# Side-chain swaps in an antibody Fv directed at glycine cleavage system H protein

Target, glycine cleavage system H protein from Saccharomycetales: MFSSIAKSSTILSRSSFRLFLRAQSTNALTKTQLPFAYSPTGPASIKYTTQHEWLATHSDKTTFLGITKYAADALGDATYIELPEIDTEVEAGDSISSVESVKSASEIYFPIKGTVVEVNENLIENPQLINIDPMGSGWIAKIKIDDEKDLVSKDLLELEQYENYLKNHTEE

Starting Fv: VH: QVQLQESGPGLVKPSETLSLTCTVSGGSISSRGLILTWIRQSPGKGLEWIGHILNFRRPSYNPSLKSRLTISIDTSKTQFSLKLSSVTAADTAIYYCVRYDRDSKEDIWGQGTMVTVSS VL: DIQMTQSPSSLSASVGDRVTITCQASQDIYDFLNWYQQKPGKAPKLLIYDASNLQTGVPSRFSGSGSGTDFTFTISSLQPEDIATYFCQHRLWGSRAFGGGTKVEIK

The predicted pose of the binder on its target:
């Protein structure tokens, strides 16, 4: 969890200005529902990219993909999402989905090899679920990854590393 | 202006397949924002969502019906269809087709067709 | 699966009365809840989408509120043409269940 910070009241006008520019939210996976509850003990690996995707990989190599709370807030209210086809082969770094808001549009990438095995069809009718619960019910796709060793990469961040990345690249 | 009409047999024997077609007039069924849905209402019961299909996507089905259910679309005839296999008396209901446009929020229902499953 | 509990199952009120109908979901459905009106012999008609948004062409006496598991539908001043059965429906996943309905009559 990054800084919901000691709410330093003495610098609130300056801190409030910076806090206004930066959403105060958790990018941690929601533990009471999918994707966490896909297996009894939750995912074996949770990784983040600097492109603001998260990957929750379970022991059967099923990996849920979504965007972080930070990314969902920056996007604005989602109005449309293009989901990948089932059985699509994914190469590392492929764009597998795109999401639109009134404000912007973003590509969603997957950083390692795998095959799309399921998509969150609810996002077609209810794309705003991406904003409401990006770290839970707003998951985008299930990808069966080819090799768990691909998750061992310095380019894939743990939650704390991702939160530090956000601080260093959004507060300057 | 957009109208939906259900068609098919009103009487189906147990264990056979219920087959219904929804014809859409005065509008498209192929725009990317459209969701094409089947809903039923049994006498004395409330409403039940059966499933839906979007153009170019696989259908989504009610889990309780999924093993017996096929929803398909024919864009050339401006129609979408329901097939429910191995019917029983529990499948007796009024069947509605629905066209929802998620961009405009327009929600258009057919008039409904009564289907009775009886020996 | 997500169950919807709608109450009351029926009510009787006078013209001009405020009418309130509730739905409870067995788990969090955020704001993914619609309200429908069904007049006798007719198909349902969407009144409120996503808990609180009034459908185009629907009179402003109709409103919806709530999120999570508890939802309320209100007719602020009942009119004779509002005699109908009202249903909620969640649209999250699974069965996308409807509530059992509320029959509204004028006494």

Numbering runs sequentially along each chain shown, rather than by an antibody convention. All structures and binding effects here are computed predictions, with no experimental measurement behind them.

The site centers on a stretch of helices and loops from target Glu121 to Ser137, with the strand residue Tyr80 alongside. It mixes acidic and amide side chains with the nonpolar Ile124, Leu129 and Ile132. At the start, the heavy chain lies against target Tyr80, Ile124 and Glu125, while the light chain covers much of the stretch from Asn122 to Ser137. Each round modifies the working design, the best one so far, and is compared with it.

## Round 1: heavy-chain Ile35 to Gln

Heavy-chain Ile35 to Gln is a predicted loss for binding. In CDR-H1, the isoleucine rests against target Glu125, whereas glutamine only grazes it. Heavy-chain Arg102 also loses its packing against target Ile124. A branched nonpolar side chain seems to support this region better than a flexible amide, and Ile35 stays.

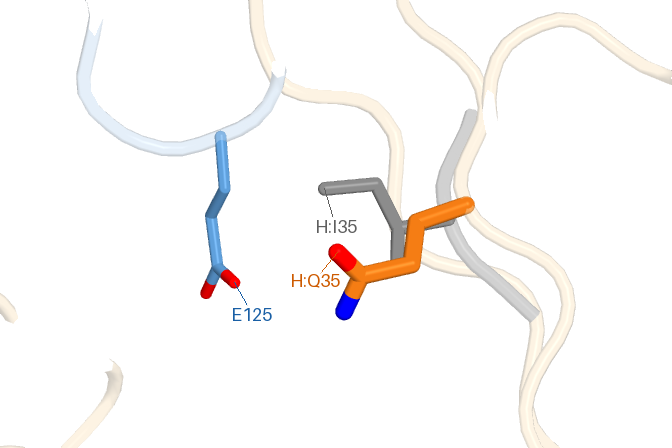
Heavy-chain Ile35 to Gln beside target Glu125, with the old side chain gray, the new one orange and target residues blue. The close-ups each come from a single predicted structure, whose polar contacts are dashed; the text follows the consensus of the predictions, so the two can differ.

## Round 2: heavy-chain Phe56 to Tyr

With heavy-chain Phe56 swapped to Tyr, the Fv is predicted to bind about as tightly as the working design. Neither ring makes lasting contact with the target from this CDR-H2 position, so the added hydroxyl apparently has nothing to engage. Phe56 is retained.

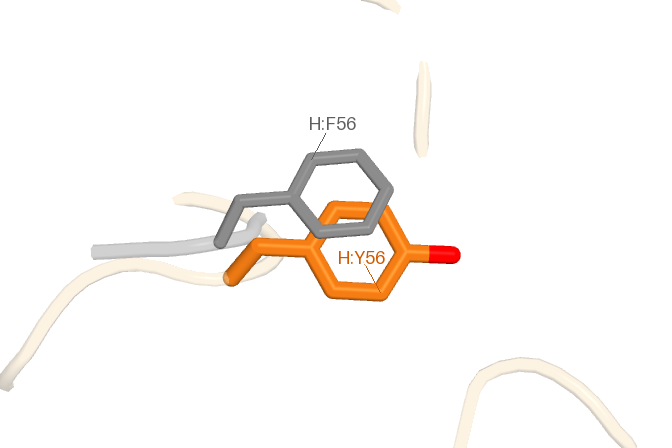
Heavy-chain Phe56 to Tyr, with the old binder laid onto the new pose and no target residue near enough to draw.

## Round 3: light-chain Tyr30 to Arg

The light-chain Tyr30 to Arg variant is a far weaker predicted binder than the working design. This CDR-L1 tyrosine packs against target Leu129, Ile132 and Ser137 and hydrogen-bonds to Asp133 and Ser137. The variant has no reliable modelled pose. Arginine could in principle pair with the aspartate, but it probably cannot replace a ring that covers nonpolar surface while positioning a hydroxyl. The swap is dropped.

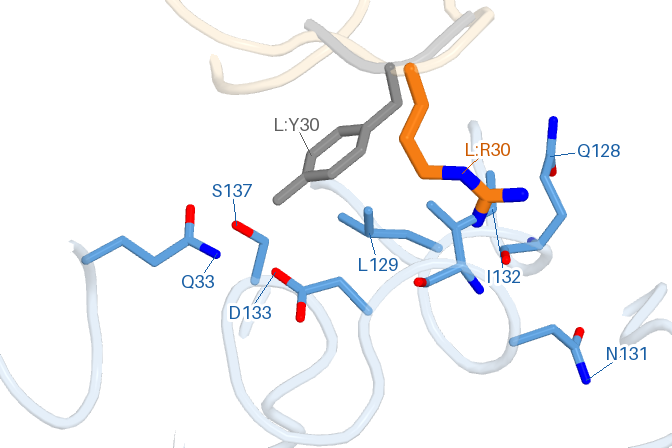
Light-chain Tyr30 to Arg, laid onto the earlier design's pose, near target Leu129, Ile132, Asp133 and Ser137.

## Round 4: heavy-chain Arg32 to Tyr

Heavy-chain Arg32 to Tyr against the working design is a tie in predicted binding. In CDR-H1, arginine lies against target Tyr80 and forms a salt bridge with Glu100. Tyrosine gives up the bridge, keeps Tyr80, reaches Ile124 and hydrogen-bonds to the Ile81 backbone.

CDR-H2 gains contacts too, but heavy-chain Arg102 loses its packing against target Tyr80 and Ile124, and light-chain Phe32 loses target Ile132. Gains and losses appear to cancel, and Arg32 remains.

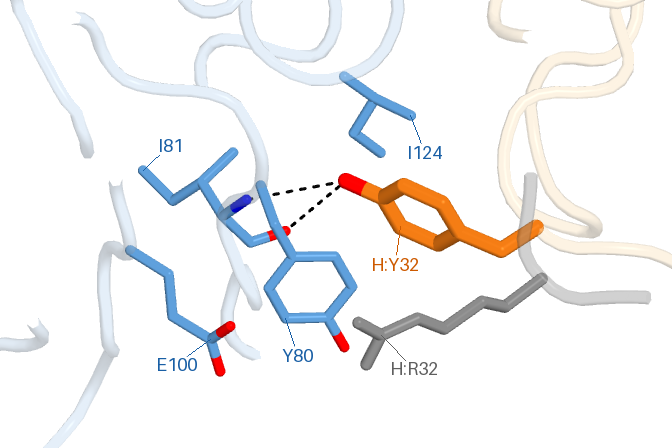
Heavy-chain Arg32 to Tyr with target Tyr80, Ile81, Glu100 and Ile124.

## Round 5: heavy-chain Ser60 to Thr, light-chain Phe32 to Leu and Arg91 to Ala

Applied together, heavy-chain Ser60 to Thr and light-chain Phe32 to Leu and Arg91 to Ala yield a much looser predicted binder. Ser60 only brushes target Glu121, but Phe32 spreads across target Asn126, Gln128, Leu129 and Ile132. Arg91, in CDR-L3, forms a salt bridge with target Glu125 and hydrogen-bonds to Asn126.

The variant cannot be placed with confidence. Shrinking two well-connected side chains is a plausible cause, although no single swap can be blamed. None is kept.

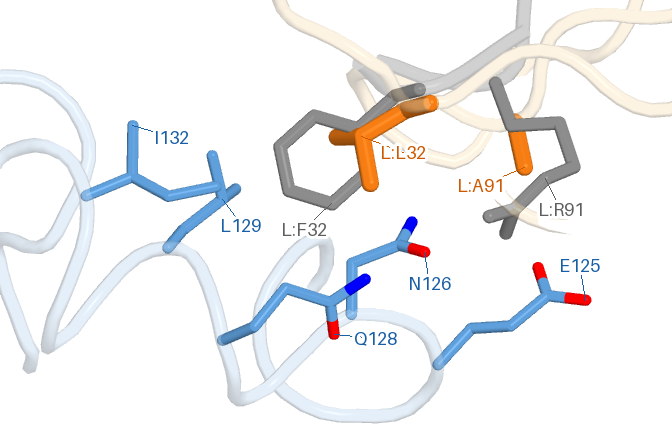
Light-chain Phe32 to Leu and Arg91 to Ala with target Glu125, Asn126, Gln128, Leu129 and Ile132.

## Round 6: heavy-chain Arg102 to Ile

Heavy-chain Arg102 to Ile is a gain for predicted binding. The CDR-H3 arginine packs against target Tyr80 and Ile124 and hydrogen-bonds to the Ile124 backbone. Isoleucine instead sits against Ile124 and Glu125.

Heavy-chain Arg57 gains a hydrogen bond to the target Pro84 backbone, while heavy-chain Arg32 loses its salt bridge and light-chain Asp50 its hydrogen bond to target Gln128. A compact nonpolar group may suit Ile124 and the carbon stem of Glu125 well enough to outweigh the lost polar contacts. This variant becomes the working design.

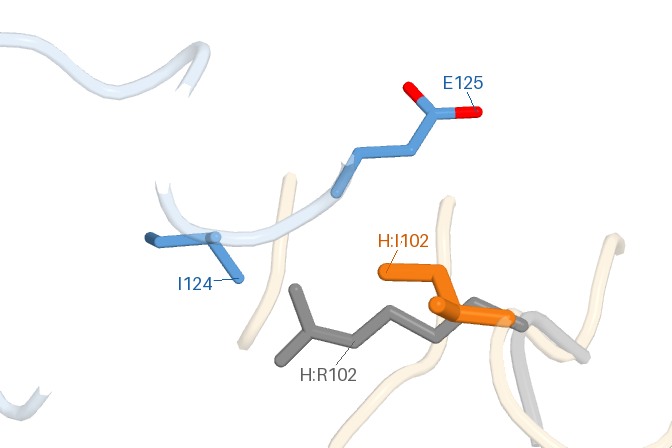
Heavy-chain Arg102 to Ile with target Ile124 and Glu125, the old binder laid onto the new pose.

## Round 7: light-chain Gly94 to Asn

When light-chain Gly94 becomes Asn, the Fv is expected to bind about as well as the working design. Glycine has no stable target contact in CDR-L3, and asparagine adds a hydrogen bond to target Glu121. The new bond may do little more than replace bonds to water. The swap is not adopted.

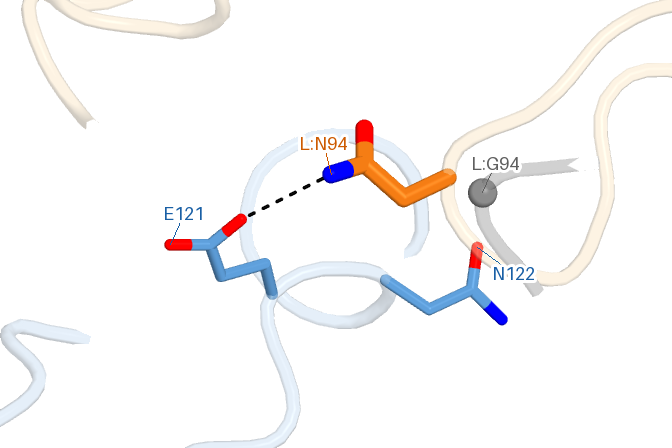
Light-chain Gly94 to Asn near target Glu121 and Asn122.

## Round 8: light-chain Arg91 to His

The light-chain Arg91 to His variant is essentially no different from the working design in predicted binding. Histidine trades the salt bridge with target Glu125 for a hydrogen bond, still packs against that residue, and bonds to Asn126 through both side chain and backbone. A full positive charge therefore seems dispensable here.

Elsewhere, hydrogen bonds disappear between light-chain Tyr30 and target Asp133, and between heavy-chain Arg57 and target Pro84. The working design keeps Arg91.

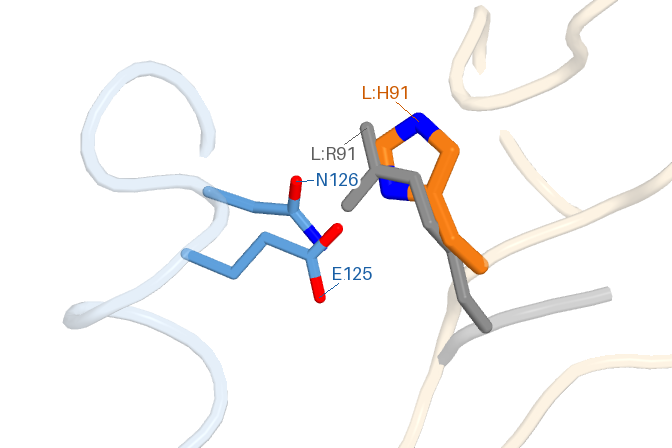
Light-chain Arg91 to His with target Glu125 and Asn126.

## Round 9: light-chain Leu92 to Gln

Light-chain Leu92 to Gln against the working design gives a large predicted advantage to the working design. The leucine makes only glancing contact with target Asn122 and Leu129, yet the variant has no dependable pose. Those contacts do not explain so large an effect, though leucine might help shape CDR-L3. Leu92 stays.

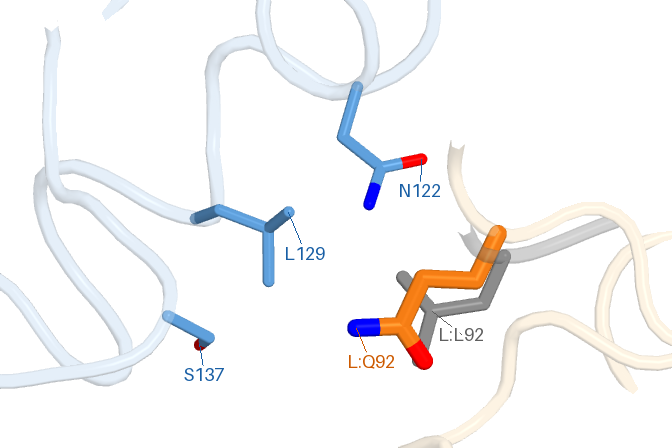
Light-chain Leu92 to Gln near target Asn122, Leu129 and Ser137.

## Round 10: light-chain Trp93 to Gly

Light-chain Trp93 to Gly yields a looser predicted binder. Both residues form a backbone hydrogen bond to target Asn122, but only tryptophan packs against Asn122 and Ser137. The loss likely reflects the missing ring surface, perhaps along with a more flexible CDR-L3. Trp93 is retained.

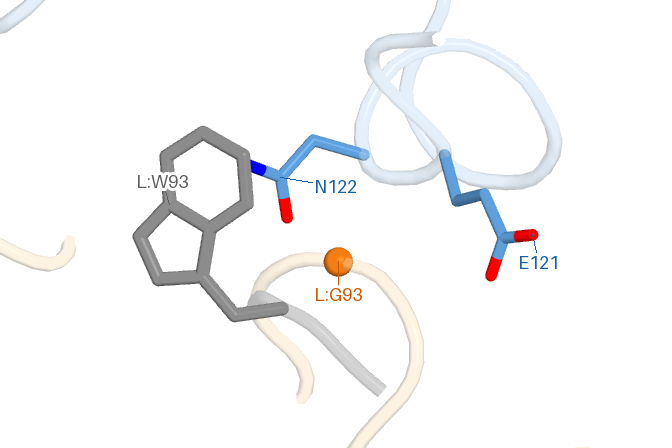
Light-chain Trp93 to Gly near target Glu121 and Asn122, the old binder laid onto the new pose.

## Round 11: heavy-chain Arg57 to Lys, light-chain Asp31 to Gly and Arg91 to Tyr

Heavy-chain Arg57 to Lys with light-chain Asp31 to Gly and Arg91 to Tyr leaves predicted binding about where it was. Lysine gives up the arginine's bonds to target Pro84 and Glu121, but heavy-chain Arg58 takes over the Glu121 salt bridge. Neither residue at light-chain position 31 holds a target contact.

Tyr91 packs against target Glu125 and makes a backbone hydrogen bond to Asn126, with no salt bridge. Light-chain Tyr30 loses its hold on target Asp133 and Ser137. The individual effects cannot be separated, and the set is not carried forward.

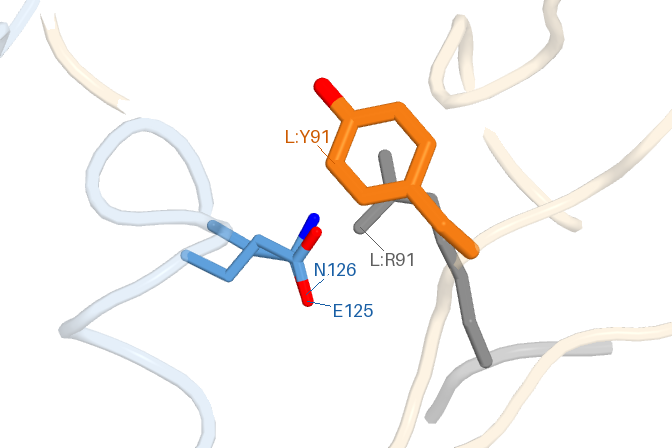
Light-chain Arg91 to Tyr with target Glu125 and Asn126.

## Round 12: light-chain Arg96 to Asp

With light-chain Arg96 changed to Asp, the Fv is predicted to bind far more loosely than the working design. This CDR-L3 arginine forms a salt bridge with target Glu125, and the variant finds no convincing pose. Reversing the charge presumably turns attraction into repulsion. Arg96 remains.

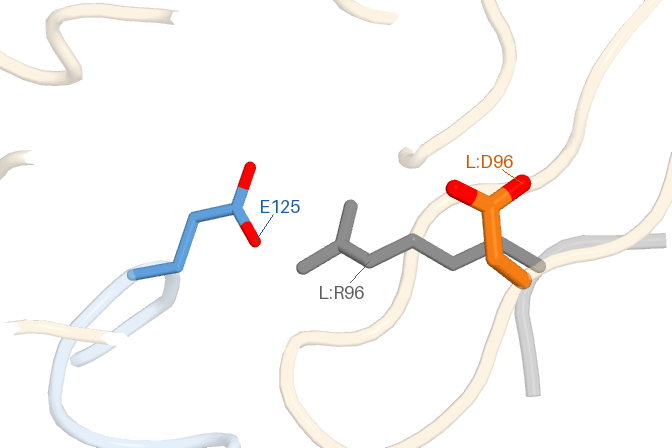
Light-chain Arg96 to Asp near target Glu125, the variant laid onto the earlier design's pose.

## Round 13: heavy-chain Arg32 to Met and Tyr100 to Asn, light-chain Arg91 to His

The variant combining heavy-chain Arg32 to Met and Tyr100 to Asn with light-chain Arg91 to His is a much weaker predicted binder. Beforehand, Arg32 lies against target Tyr80, Tyr100 in CDR-H3 skims target Glu125, and Arg91 engages target Glu125 and Asn126. Afterward, no pose is trustworthy.

His91 alone is tolerated in round 8, which points toward the heavy-chain swaps or the combination, though the contacts do not identify a cause. All three are discarded.

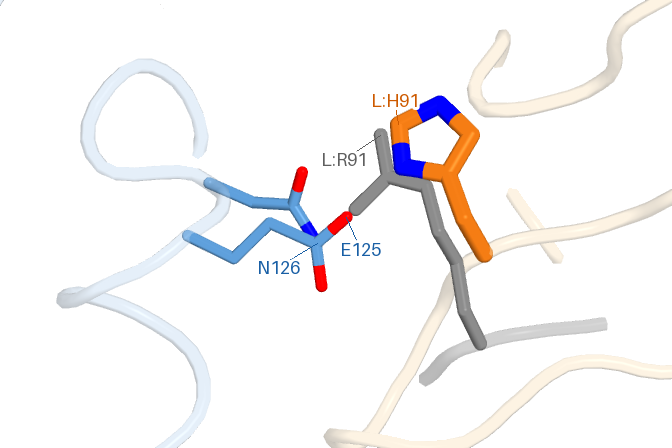
Light-chain Arg91 to His beside target Glu125 and Asn126.

## Round 14: heavy-chain Arg57 to Lys, light-chain Asp31 to Ile and Gly94 to Asn

Against the working design, heavy-chain Arg57 to Lys with light-chain Asp31 to Ile and Gly94 to Asn gives the variant the advantage in predicted binding. Lys57 again lets go of target Pro84 and Glu121, and heavy-chain Arg58 picks up the Glu121 salt bridge. Ile31 packs against target Ile132, where aspartate had no steady partner. Asn94 lightly touches target Asn122, and light-chain Asp50 regains its hydrogen bond to target Gln128.

Extra nonpolar contact with Ile132 is a reasonable explanation, but Ile31 is not tested alone, so the credit belongs to the set. All three swaps enter the working design.

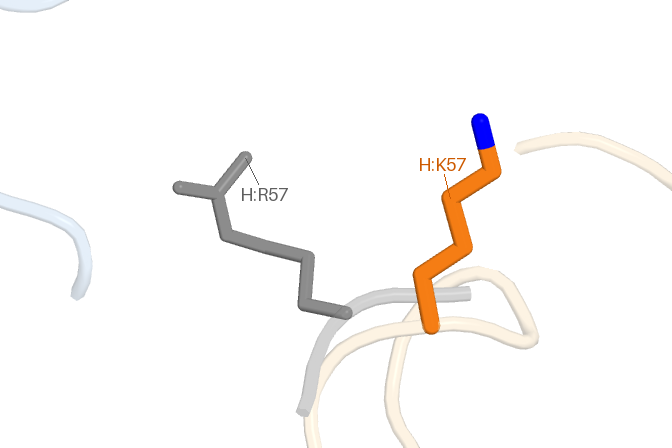
Heavy-chain Arg57 to Lys, with the old binder laid onto the new pose and no target residue close enough to draw.

## Round 15: heavy-chain Arg58 to Lys, light-chain Tyr30 to Arg and Phe32 to Ile

Heavy-chain Arg58 to Lys, applied with light-chain Tyr30 to Arg and Phe32 to Ile, yields a far looser predicted binder. Arg58 pairs with target Glu121 and rests against Ile124, while the two CDR-L1 rings cover target Leu129, Ile132 and their polar neighbors. The variant has no reliable pose.

Tyr30 to Arg is severely damaging alone in round 3 and could account for this result, leaving the other swaps unresolved. None is kept.

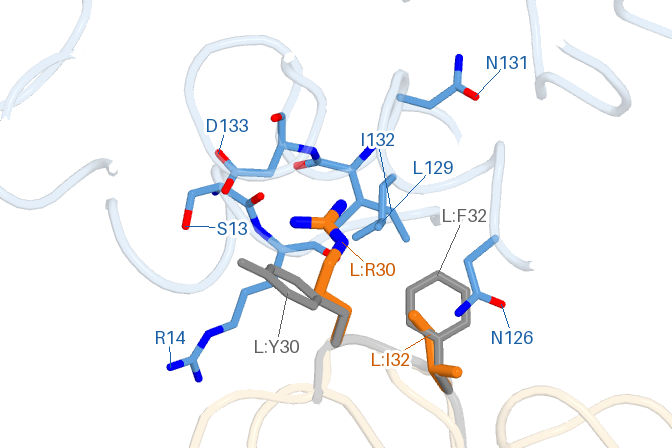
Light-chain Tyr30 to Arg and Phe32 to Ile, laid onto the earlier design's pose, near target Asn126, Leu129, Ile132 and Asp133.

## Round 16: light-chain Arg91 to His

Light-chain Arg91 to His is a predicted gain for binding in this background. Histidine again replaces the salt bridge to target Glu125 with a hydrogen bond, while preserving the packing there and the bonds to Asn126.

Unlike in round 8, no contacts are lost elsewhere, and light-chain Tyr30 keeps its bond to target Asp133. That may explain the difference, and it suggests that a neutral swap can become useful once other positions change. His91 is adopted.

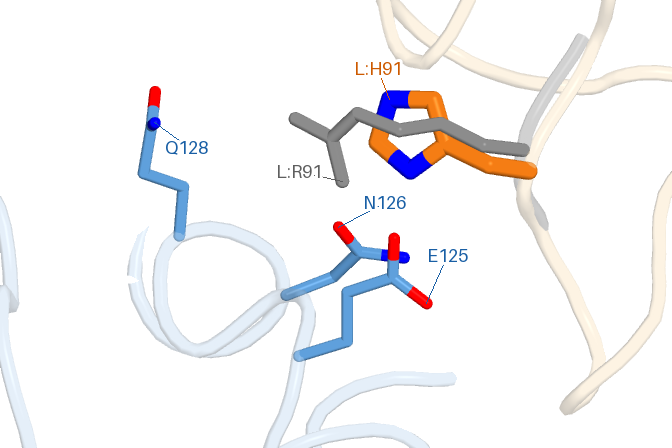
Light-chain Arg91 to His with target Glu125, Asn126 and Gln128.

## The resulting design

The best design overall carries heavy-chain Lys57 and Ile102 and light-chain Ile31, His91 and Asn94. Its interface is modelled with confidence, and its predicted binding is far better than that of the starting Fv.

Final Fv: VH: QVQLQESGPGLVKPSETLSLTCTVSGGSISSRGLILTWIRQSPGKGLEWIGHILNFKRPSYNPSLKSRLTISIDTSKTQFSLKLSSVTAADTAIYYCVRYDIDSKEDIWGQGTMVTVSS VL: DIQMTQSPSSLSASVGDRVTITCQASQDIYIFLNWYQQKPGKAPKLLIYDASNLQTGVPSRFSGSGSGTDFTFTISSLQPEDIATYFCQHHLWNSRAFGGGTKVEIK

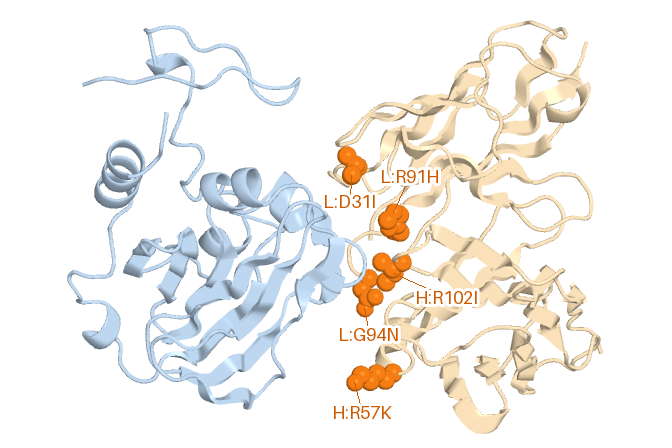
The whole final complex, with the target pale blue, the binder pale orange and side chains that differ from the start as orange spheres.

## What the predictions favor for this target

The predictions favor surrounding target Glu125 with both nonpolar and polar partners. Heavy-chain Ile35 and Ile102 pack against it, light-chain Arg96 supplies the opposite charge, and light-chain His91 hydrogen-bonds to it and to target Asn126. Nearby, heavy-chain Leu54 and Arg58 cover target Ile124, with Arg58 also pairing with Glu121.

Around target Leu129 and Ile132, the favored surface is aromatic and aliphatic, formed by light-chain Tyr30, Ile31 and Phe32. The tyrosine also bonds to target Asp133 and Ser137, and light-chain Trp93 lays a broad ring against target Asn122 and Ser137.

The models argue against an acid at light-chain position 96, arginine in place of light-chain Tyr30, and removal of the Trp93 ring. They also disfavor glutamine in place of heavy-chain Ile35 or light-chain Leu92, even though that leucine hardly meets the target. An extra hydrogen bond does not by itself ensure better predicted binding, so each swap is best judged together with the contacts it preserves or disturbs elsewhere.